The surface covered by this nanobody lay on the endoribonuclease YoeB from Lactobacillales. It centred on an isoleucine-rich strand near the N-terminus, with lysines and polar loops around it.

Target sequence: MSQWIIIPHKLVKRDDIPKLEQASLKEDFNEIVAILKENPYSRVRRMEKLNPKNREIYSMRINVQHRVVYTIDKKQKLVKIWSAWSHYEQRVPKK

Starting nanobody: QVQLQESGGGLVQPGGSLRLSCAASGTDFSDNVLGWYRQAPGKERELVASIYSSGTAGYAESVEGRFTISRDNVKNTLYLQMNSLKPEDTAMYYCRDFVEDSWGQGTQVTVSS

A model of the two together, with the target as the first chain:
């Protein structure tokens, strides 16, 4: 497989994307998805590892207020997007 | 509540063709990323093909050009057309809904002369 598979959480599809469309931010979201398909380790869009760092959760900024929050499964080449608007803490698995 | 059911497996000669189906019940997967995996005895389950709701598909290198993944959102069904089958394609084939993180029970494909 040459590309990463990008999996949005069902609440990203149901809740976050409509809000991004209403705010005219869908193109910024789409650009981040394209980046993640090519390389989810890219250090663009103010990419950062979120606290606590041992949870291996990453984000890229859509703008100053919103970010795409995601995790990476390197073995399967999957990227799961947990949030694109807000409230990622209740969506991300705790370990 | 979400159930995926594969069908269409069987015994086929090398060079033959099969079409696998995966029907969903309990949910509509028309907007979801879907895929087919396979597992041969003694090996790990591997991704064979994936398809986005847009119809954009990806394939494992070992099957590209021989297999075609497709979806029928009206029938809530995922397909895998397998052509030019080889003994190495022998495996249990599973469908997966990546968004619901759900799997089917599997359908056996055996390619043997």
């Amino acid at each position: 497989m040459s590309q990463w598979i990008i999996i949005p959480h069902k609440l990203v599809k149901r809740d976050d994307i409509p809000k991004l469309e209403q705010a005219s931010l869908k193109e910024d979201f789409n650009e981040i998805v394209a980046i993640l398909k090519e390389n989810p380790y890219s250090r663009v869009r103010r990419m950062e590892k979120l606290n606590p760092k041992n949870r291996e959760i990453y984000s890229m900024r859509i703008n100053v207020q919103h970010r795409v929050v995601y995790t990476i499964d390197k073995k399967q080449k999957l990227v799961k997007i947990w949030s694109a608007w807000s409230h990622y803490e209740q969506r991300v698995p705790k370990k | 509540q979400v159930q995926l059911q594969e069908s269409g497996g069987g015994l086929v000669q090398p060079g033959g063709s099969l079409r696998l189906s995966c029907a969903a019940s309990g949910t509509d997967f028309s907007d979801n990323v879907l895929g087919w995996y396979r597992q041969a005895p003694g090996k790990e389950r591997e991704l064979v093909a994936s398809i986005y709701s847009s119809g954009t598909a990806g394939y494992a290198e070992s099957v590209e050009g021989r297999f075609t993944i497709s979806r029928d959102n009206v029938k809530n069904t995922l397909y895998l057309q397998m052509n030019s089958l080889k003994p190495e394609d022998t495996a249990m084939y599973y469908c997966r809904d990546f968004v619901e993180d759900s799997w089917g029970q599997g359908t056996q494909v055996t390619v043997s002369s």

All structures and binding effects described here were predicted by computer, and none was measured at the bench. Residues are numbered sequentially along each chain, not by an antibody scheme. Mutations were always in the nanobody, and each design was built on the running best, initially the starting sequence.

The first design made Gly58Asn in CDR2, where glycine only grazed the target's Met1. Binding-wise, the variant was predicted to be essentially unchanged, and it was not kept. Asparagine lay more closely against Met1, but a touch on a probably mobile chain end seemed worth little.

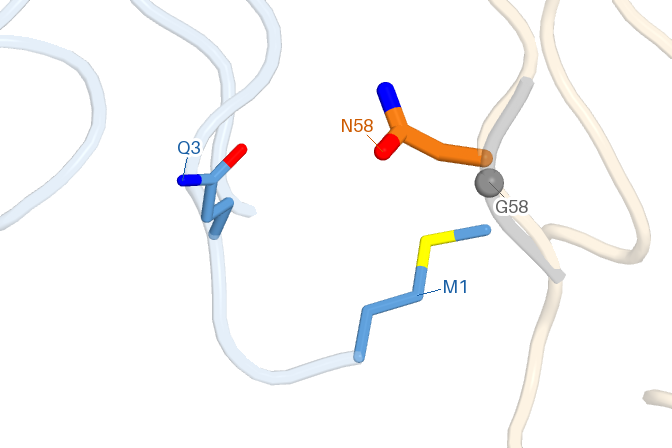
Gly58Asn beside the target's Met1 and Gln3, with the old side chain in gray, the new one in orange and target residues in blue. In every panel, a dashed line is a polar contact in that particular model; the text follows the consensus of the predictions, so the two can differ.

Tyr52Lys replaced a CDR2 tyrosine that hydrogen-bonded to the backbone of the target's Ile6. Once it was made, the modelled interaction was severely undermined. The nanobody could no longer be placed reliably, perhaps because a flexible, charged chain was a poor substitute for a rigid ring holding a hydroxyl against the strand.

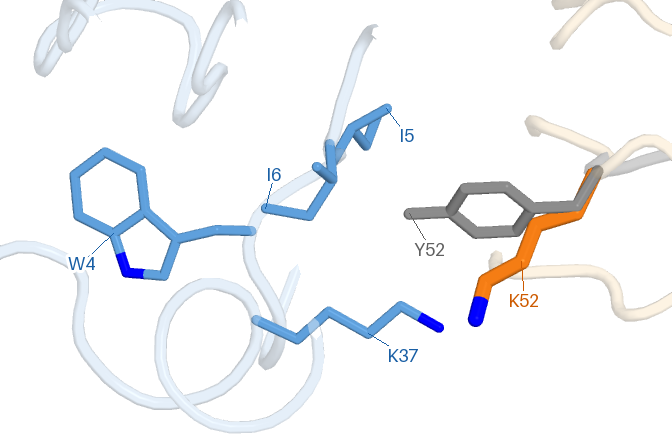
Tyr52Lys, laid onto the earlier design's pose, with the target's Trp4, Ile5, Ile6 and Lys37.

Phe98Gly removed a CDR3 ring that rested on the target's Ile7 and Leu78. In silico, affinity declined steeply relative to the running best. No dependable binding geometry emerged. Glycine presumably left this hydrophobic patch uncovered and loosened the loop as well.

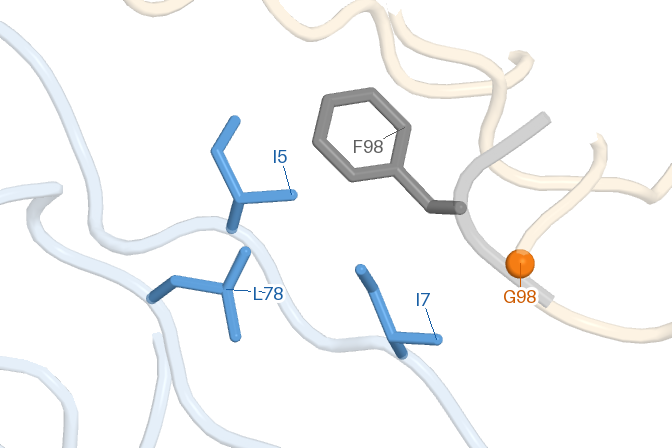
Phe98Gly with the target's Ile5, Ile7 and Leu78.

Tyr59Pro+Arg96Tyr changed a CDR2 tyrosine that brushed the target's Met1 and a CDR3 arginine that hydrogen-bonded to its Gln76. Introduced into the running best, the pair produced a predicted loss in binding. The complex became uncertain. Proline may have distorted the backbone, or the hydrogen bond may have been missed, but this design could not separate the two.

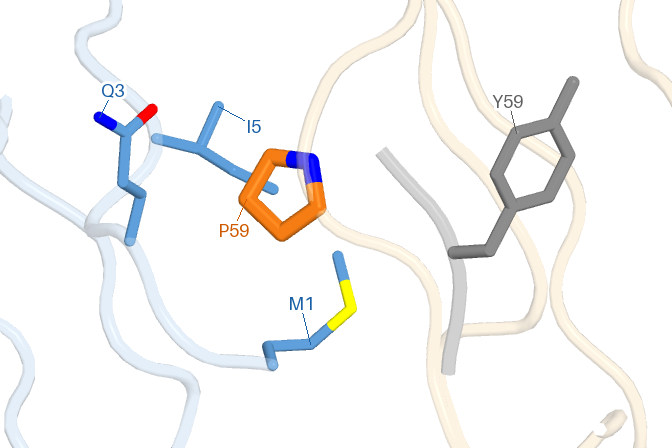
Tyr59Pro, laid onto the earlier design's pose, with the target's Met1, Gln3 and Ile5.

In Asp31Glu+Val99Pro, the original CDR1 aspartate bonded through its backbone to the target's Lys13, while the CDR3 valine leaned on its Lys10. The computed affinity was badly compromised. The docking was too uncertain to read contacts from. Proline could have bent CDR3 next to Phe98, although the longer acid at 31 might also have contributed.

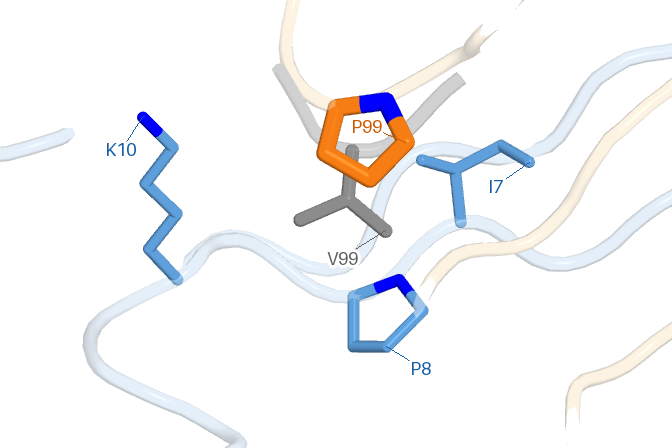
Val99Pro with the target's Ile7, Pro8 and Lys10.

Gly58Asn+Val99Asp revisited the glycine near the target's Met1 and the valine against its Lys10. Predicted binding was improved, and this design became the running best. Asp99 formed a salt bridge with the target's Lys13, Asn58 skimmed its Gln3, and the nanobody's Phe98 now also reached the target's Ile5. Since Gly58Asn alone had been neutral, the likelier source of the gain was the aspartate, a natural match for a lysine-rich edge.

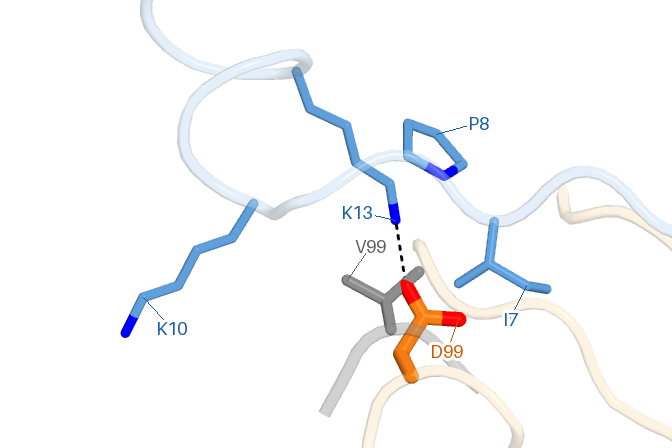
Val99Asp with the target's Ile7, Pro8, Lys10 and Lys13.

Arg96Ile+Asp99Gly replaced the partners of the target's Gln76 and Lys13. With both mutations made, the interaction was predicted to be greatly weakened. No trustworthy arrangement was found. Neither replacement offered a polar side chain, so CDR3 probably lost two anchors at once, in unknown proportions.

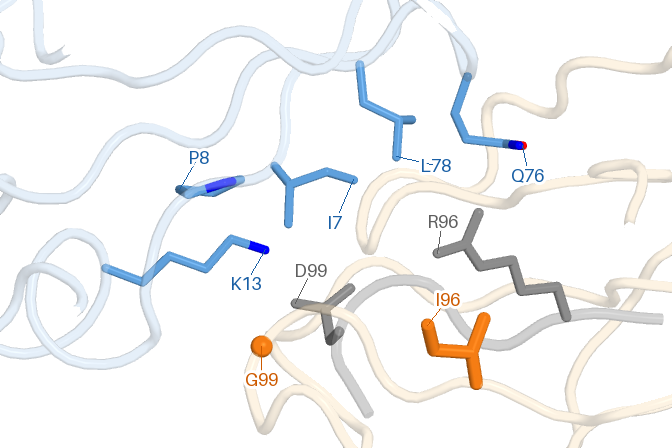
Arg96Ile+Asp99Gly with the target's Ile7, Pro8, Lys13, Gln76 and Leu78.

Ser50Lys lengthened a small CDR2 residue that sat against the target's Ile5. In silico, affinity fell far below that of the running best. The model settled on no clear placement, plausibly because burying a positive charge beside a hydrophobic side chain was costly.

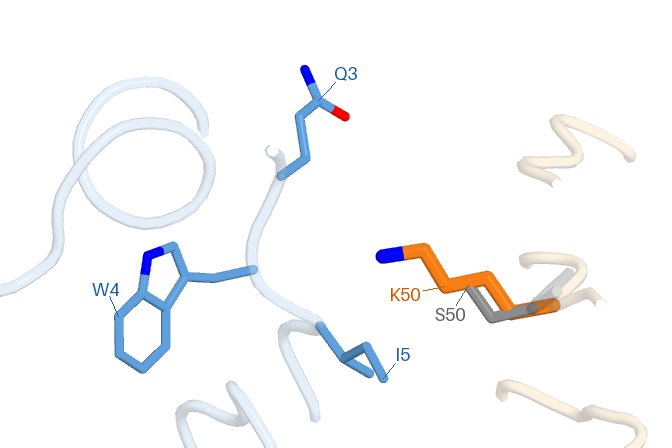
Ser50Lys with the target's Gln3, Trp4 and Ile5.

Tyr52Phe kept the ring but deleted the hydroxyl of the residue bonded to the target's Ile6 backbone. Introduced into the running best, it produced a large loss in predicted binding. The binding mode became unreliable. Because only one oxygen had gone, the hydrogen bond itself appeared to be what mattered.

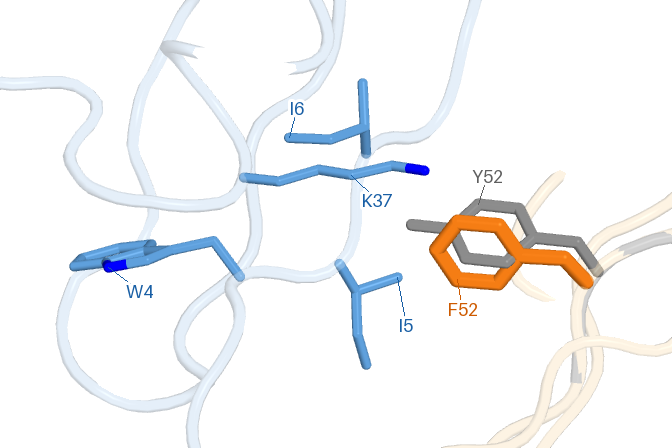
Tyr52Phe with the target's Trp4, Ile5, Ile6 and Lys37.

Tyr52Trp+Asp99Asn altered that same tyrosine along with the aspartate paired to the target's Lys13. The expected affinity was heavily compromised, and the complex could not be modelled with confidence. Tryptophan has a different shape and no hydroxyl, while asparagine lacks the charge for a salt bridge, so either could have been responsible.

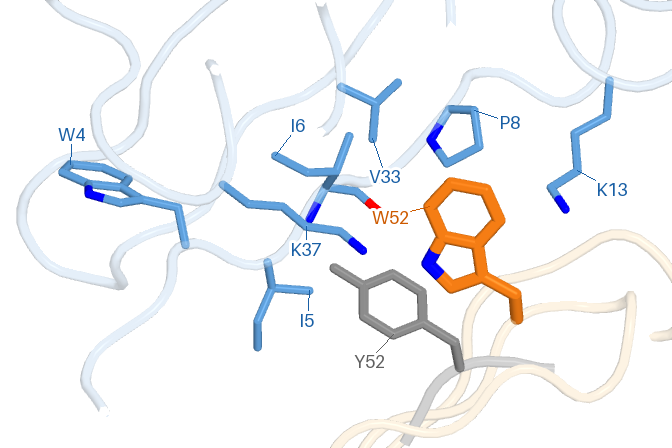
Tyr52Trp with the target's Trp4, Ile5, Ile6, Pro8, Lys13, Val33 and Lys37.

Asp31Arg reversed the charge of the CDR1 residue whose backbone bonded to the target's Lys13. Binding-wise, the variant was predicted to be impaired. That bond survived, and the nanobody's Tyr52 even gained a contact with the target's Lys37. The contacts therefore did not explain the loss, though repulsion between arginine and the nearby lysine could have.

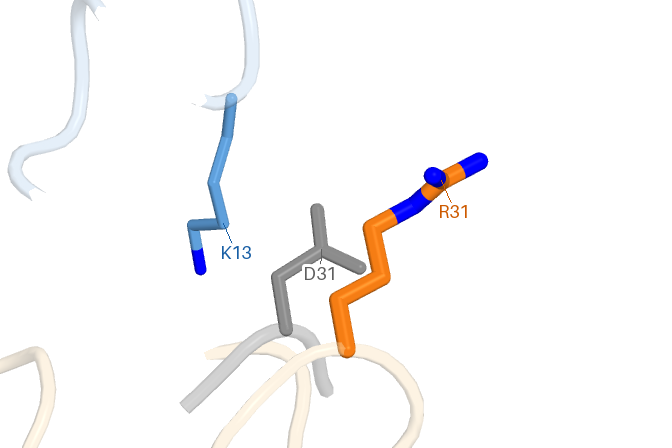
Asp31Arg with the target's Lys13.

Ser54Asp changed a CDR2 serine that had no lasting contact with the target. Once it was made, the modelled interaction was strengthened, and the mutation was carried forward. Asp54 made no stable contact either. The nanobody's Tyr52 settled against the target's Lys37, but that had also happened with Asp31Arg, so it was hardly a full explanation. Longer-range attraction to the target's lysines, or a subtle shift in the loop, may have helped.

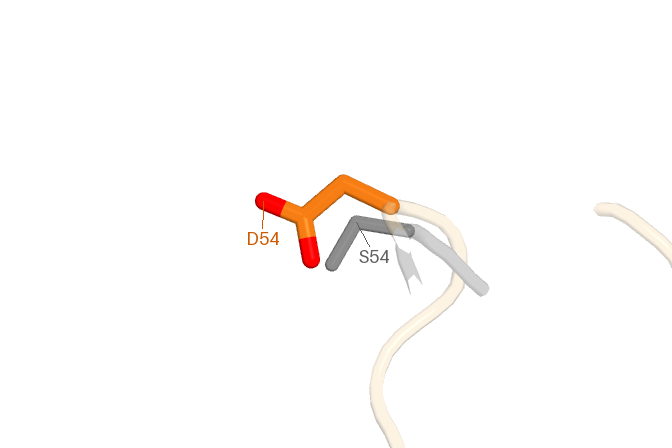
Ser54Asp, with no target residue close enough to be drawn.

Tyr59Arg replaced the tyrosine that lightly touched the target's Met1. In silico, affinity was on par with the running best, which stayed in place. Arginine made the same faint contact, suggesting that this side chain lay largely outside the interface.

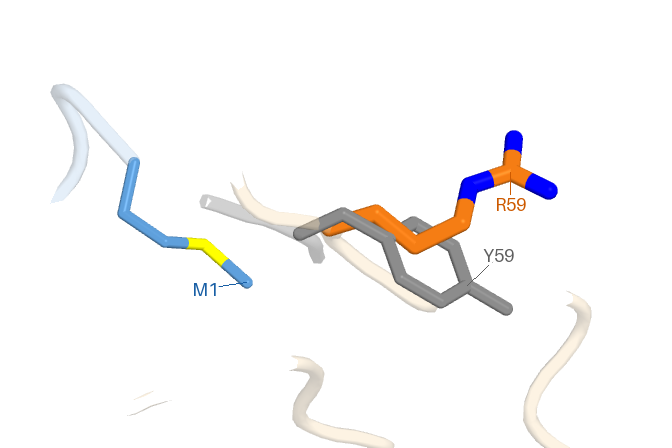
Tyr59Arg with the target's Met1.

Arg96Tyr, this time alone, replaced the hydrogen-bond partner of the target's Gln76. Introduced into the running best, it produced a sharp drop in computed binding. Tyrosine only brushed Gln76, and the bond was gone. Arginine's reach and multiple donors seemed important here, which could also account for the earlier losses involving position 96.

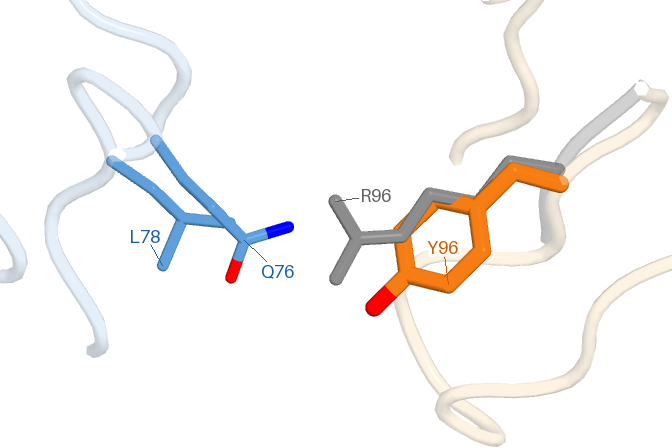
Arg96Tyr with the target's Gln76 and Leu78.

Tyr52Thr shortened the residue that now both bonded to the target's Ile6 backbone and lay against its Lys37. The predicted affinity was compromised. Threonine held no consistent contact with the target. It still had a hydroxyl, but apparently on too short a side chain to reach the strand.

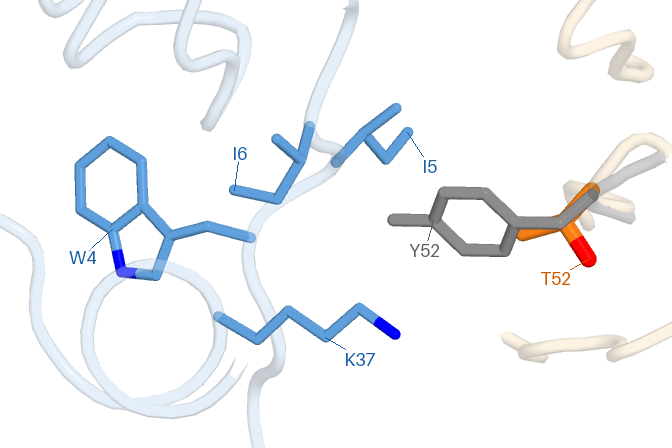
Tyr52Thr with the target's Trp4, Ile5, Ile6 and Lys37.

Ser50Gln enlarged a serine that by now only skimmed the target's Met1 and Ile5. Binding-wise, the variant was predicted to be greatly improved, and it became the running best. Glutamine fitted snugly against Ile5. It probably filled space that serine had left open, without the charge that lysine had brought.

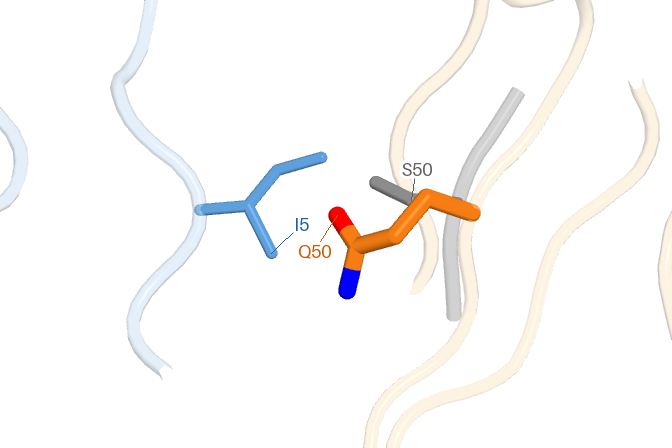
Ser50Gln with the target's Ile5.

Gln50Ile put a hydrophobic residue in place of that glutamine against the target's Ile5. Once it was made, the interaction was predicted to be strongly undermined. Isoleucine touched both Met1 and Ile5, but the nanobody's Phe98 lost its contact with the target's Leu78. The branched side chain may have nudged the interface out of register, so shape seemed to count for more than hydrophobicity.

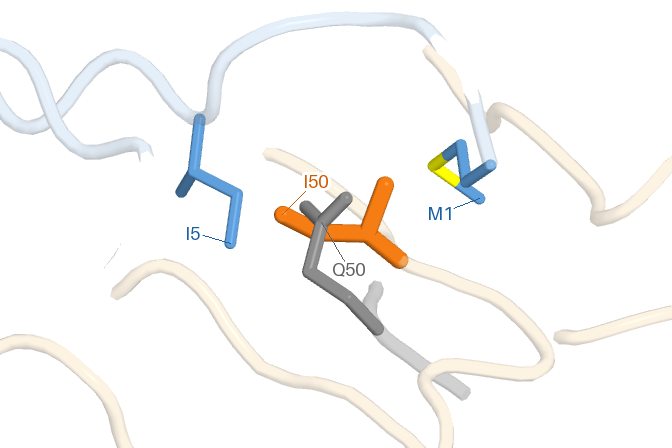
Gln50Ile with the target's Met1 and Ile5.

Tyr59Leu again replaced the tyrosine at the fringe of the target's Met1. In silico, affinity was about level with the running best, and the mutation was not retained. Leucine grazed Met1 just as tyrosine and arginine had, consistent with a tolerant position.

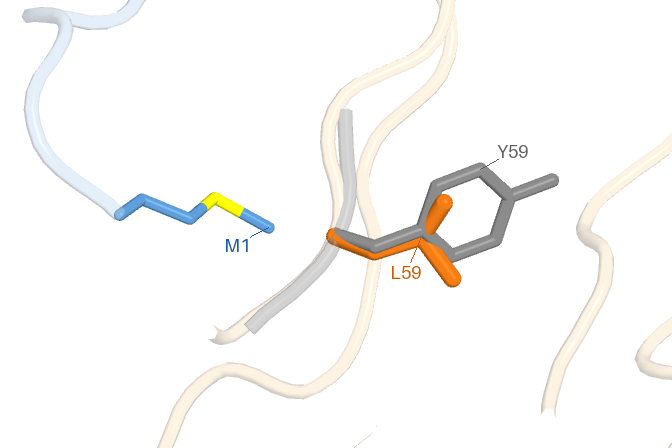
Tyr59Leu with the target's Met1.

The best design overall carried Ser50Gln+Ser54Asp+Gly58Asn+Val99Asp. It was predicted to bind far better than the starting nanobody, with a confidently modelled interface.

Final nanobody: QVQLQESGGGLVQPGGSLRLSCAASGTDFSDNVLGWYRQAPGKERELVAQIYSDGTANYAESVEGRFTISRDNVKNTLYLQMNSLKPEDTAMYYCRDFDEDSWGQGTQVTVSS

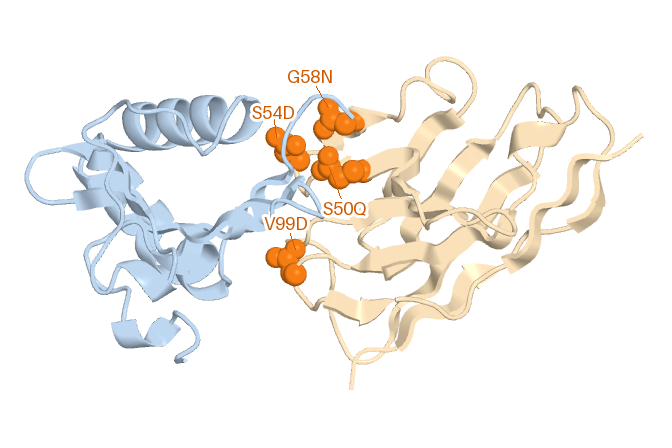
The final complex, with the target in pale blue, the nanobody in pale orange and side chains that differ from the start as orange spheres.

For this target, the predictions favored a close fit over the hydrophobic patch of Ile5, Ile7 and Leu78, secured by well-placed polar bonds. On the nanobody, that meant an aromatic Phe98 spanning the patch and a neutral, unbranched Gln50 against the target's Ile5. It also meant Tyr52, with both the length and the hydroxyl to reach the target's Ile6 backbone, Arg96 to bond to its Gln76, and Asp99 to pair with its Lys13. In CDR1, the nanobody's Asp31 and Asn32 also bonded to that lysine, and its Val33 covered the target's Ile7. An acid at 54 was favored even without direct contact, while positions 58 and 59, near the target's N-terminus, appeared to matter little.

The predictions argued against positive charge at 31 or 50, isoleucine at 50, and stripping away the ring at 98. They also disfavored every replacement tried for Tyr52 or Arg96. Proline at 59 or 99 and loss of the acid at 99 deserved caution too, although those were tested only alongside other mutations.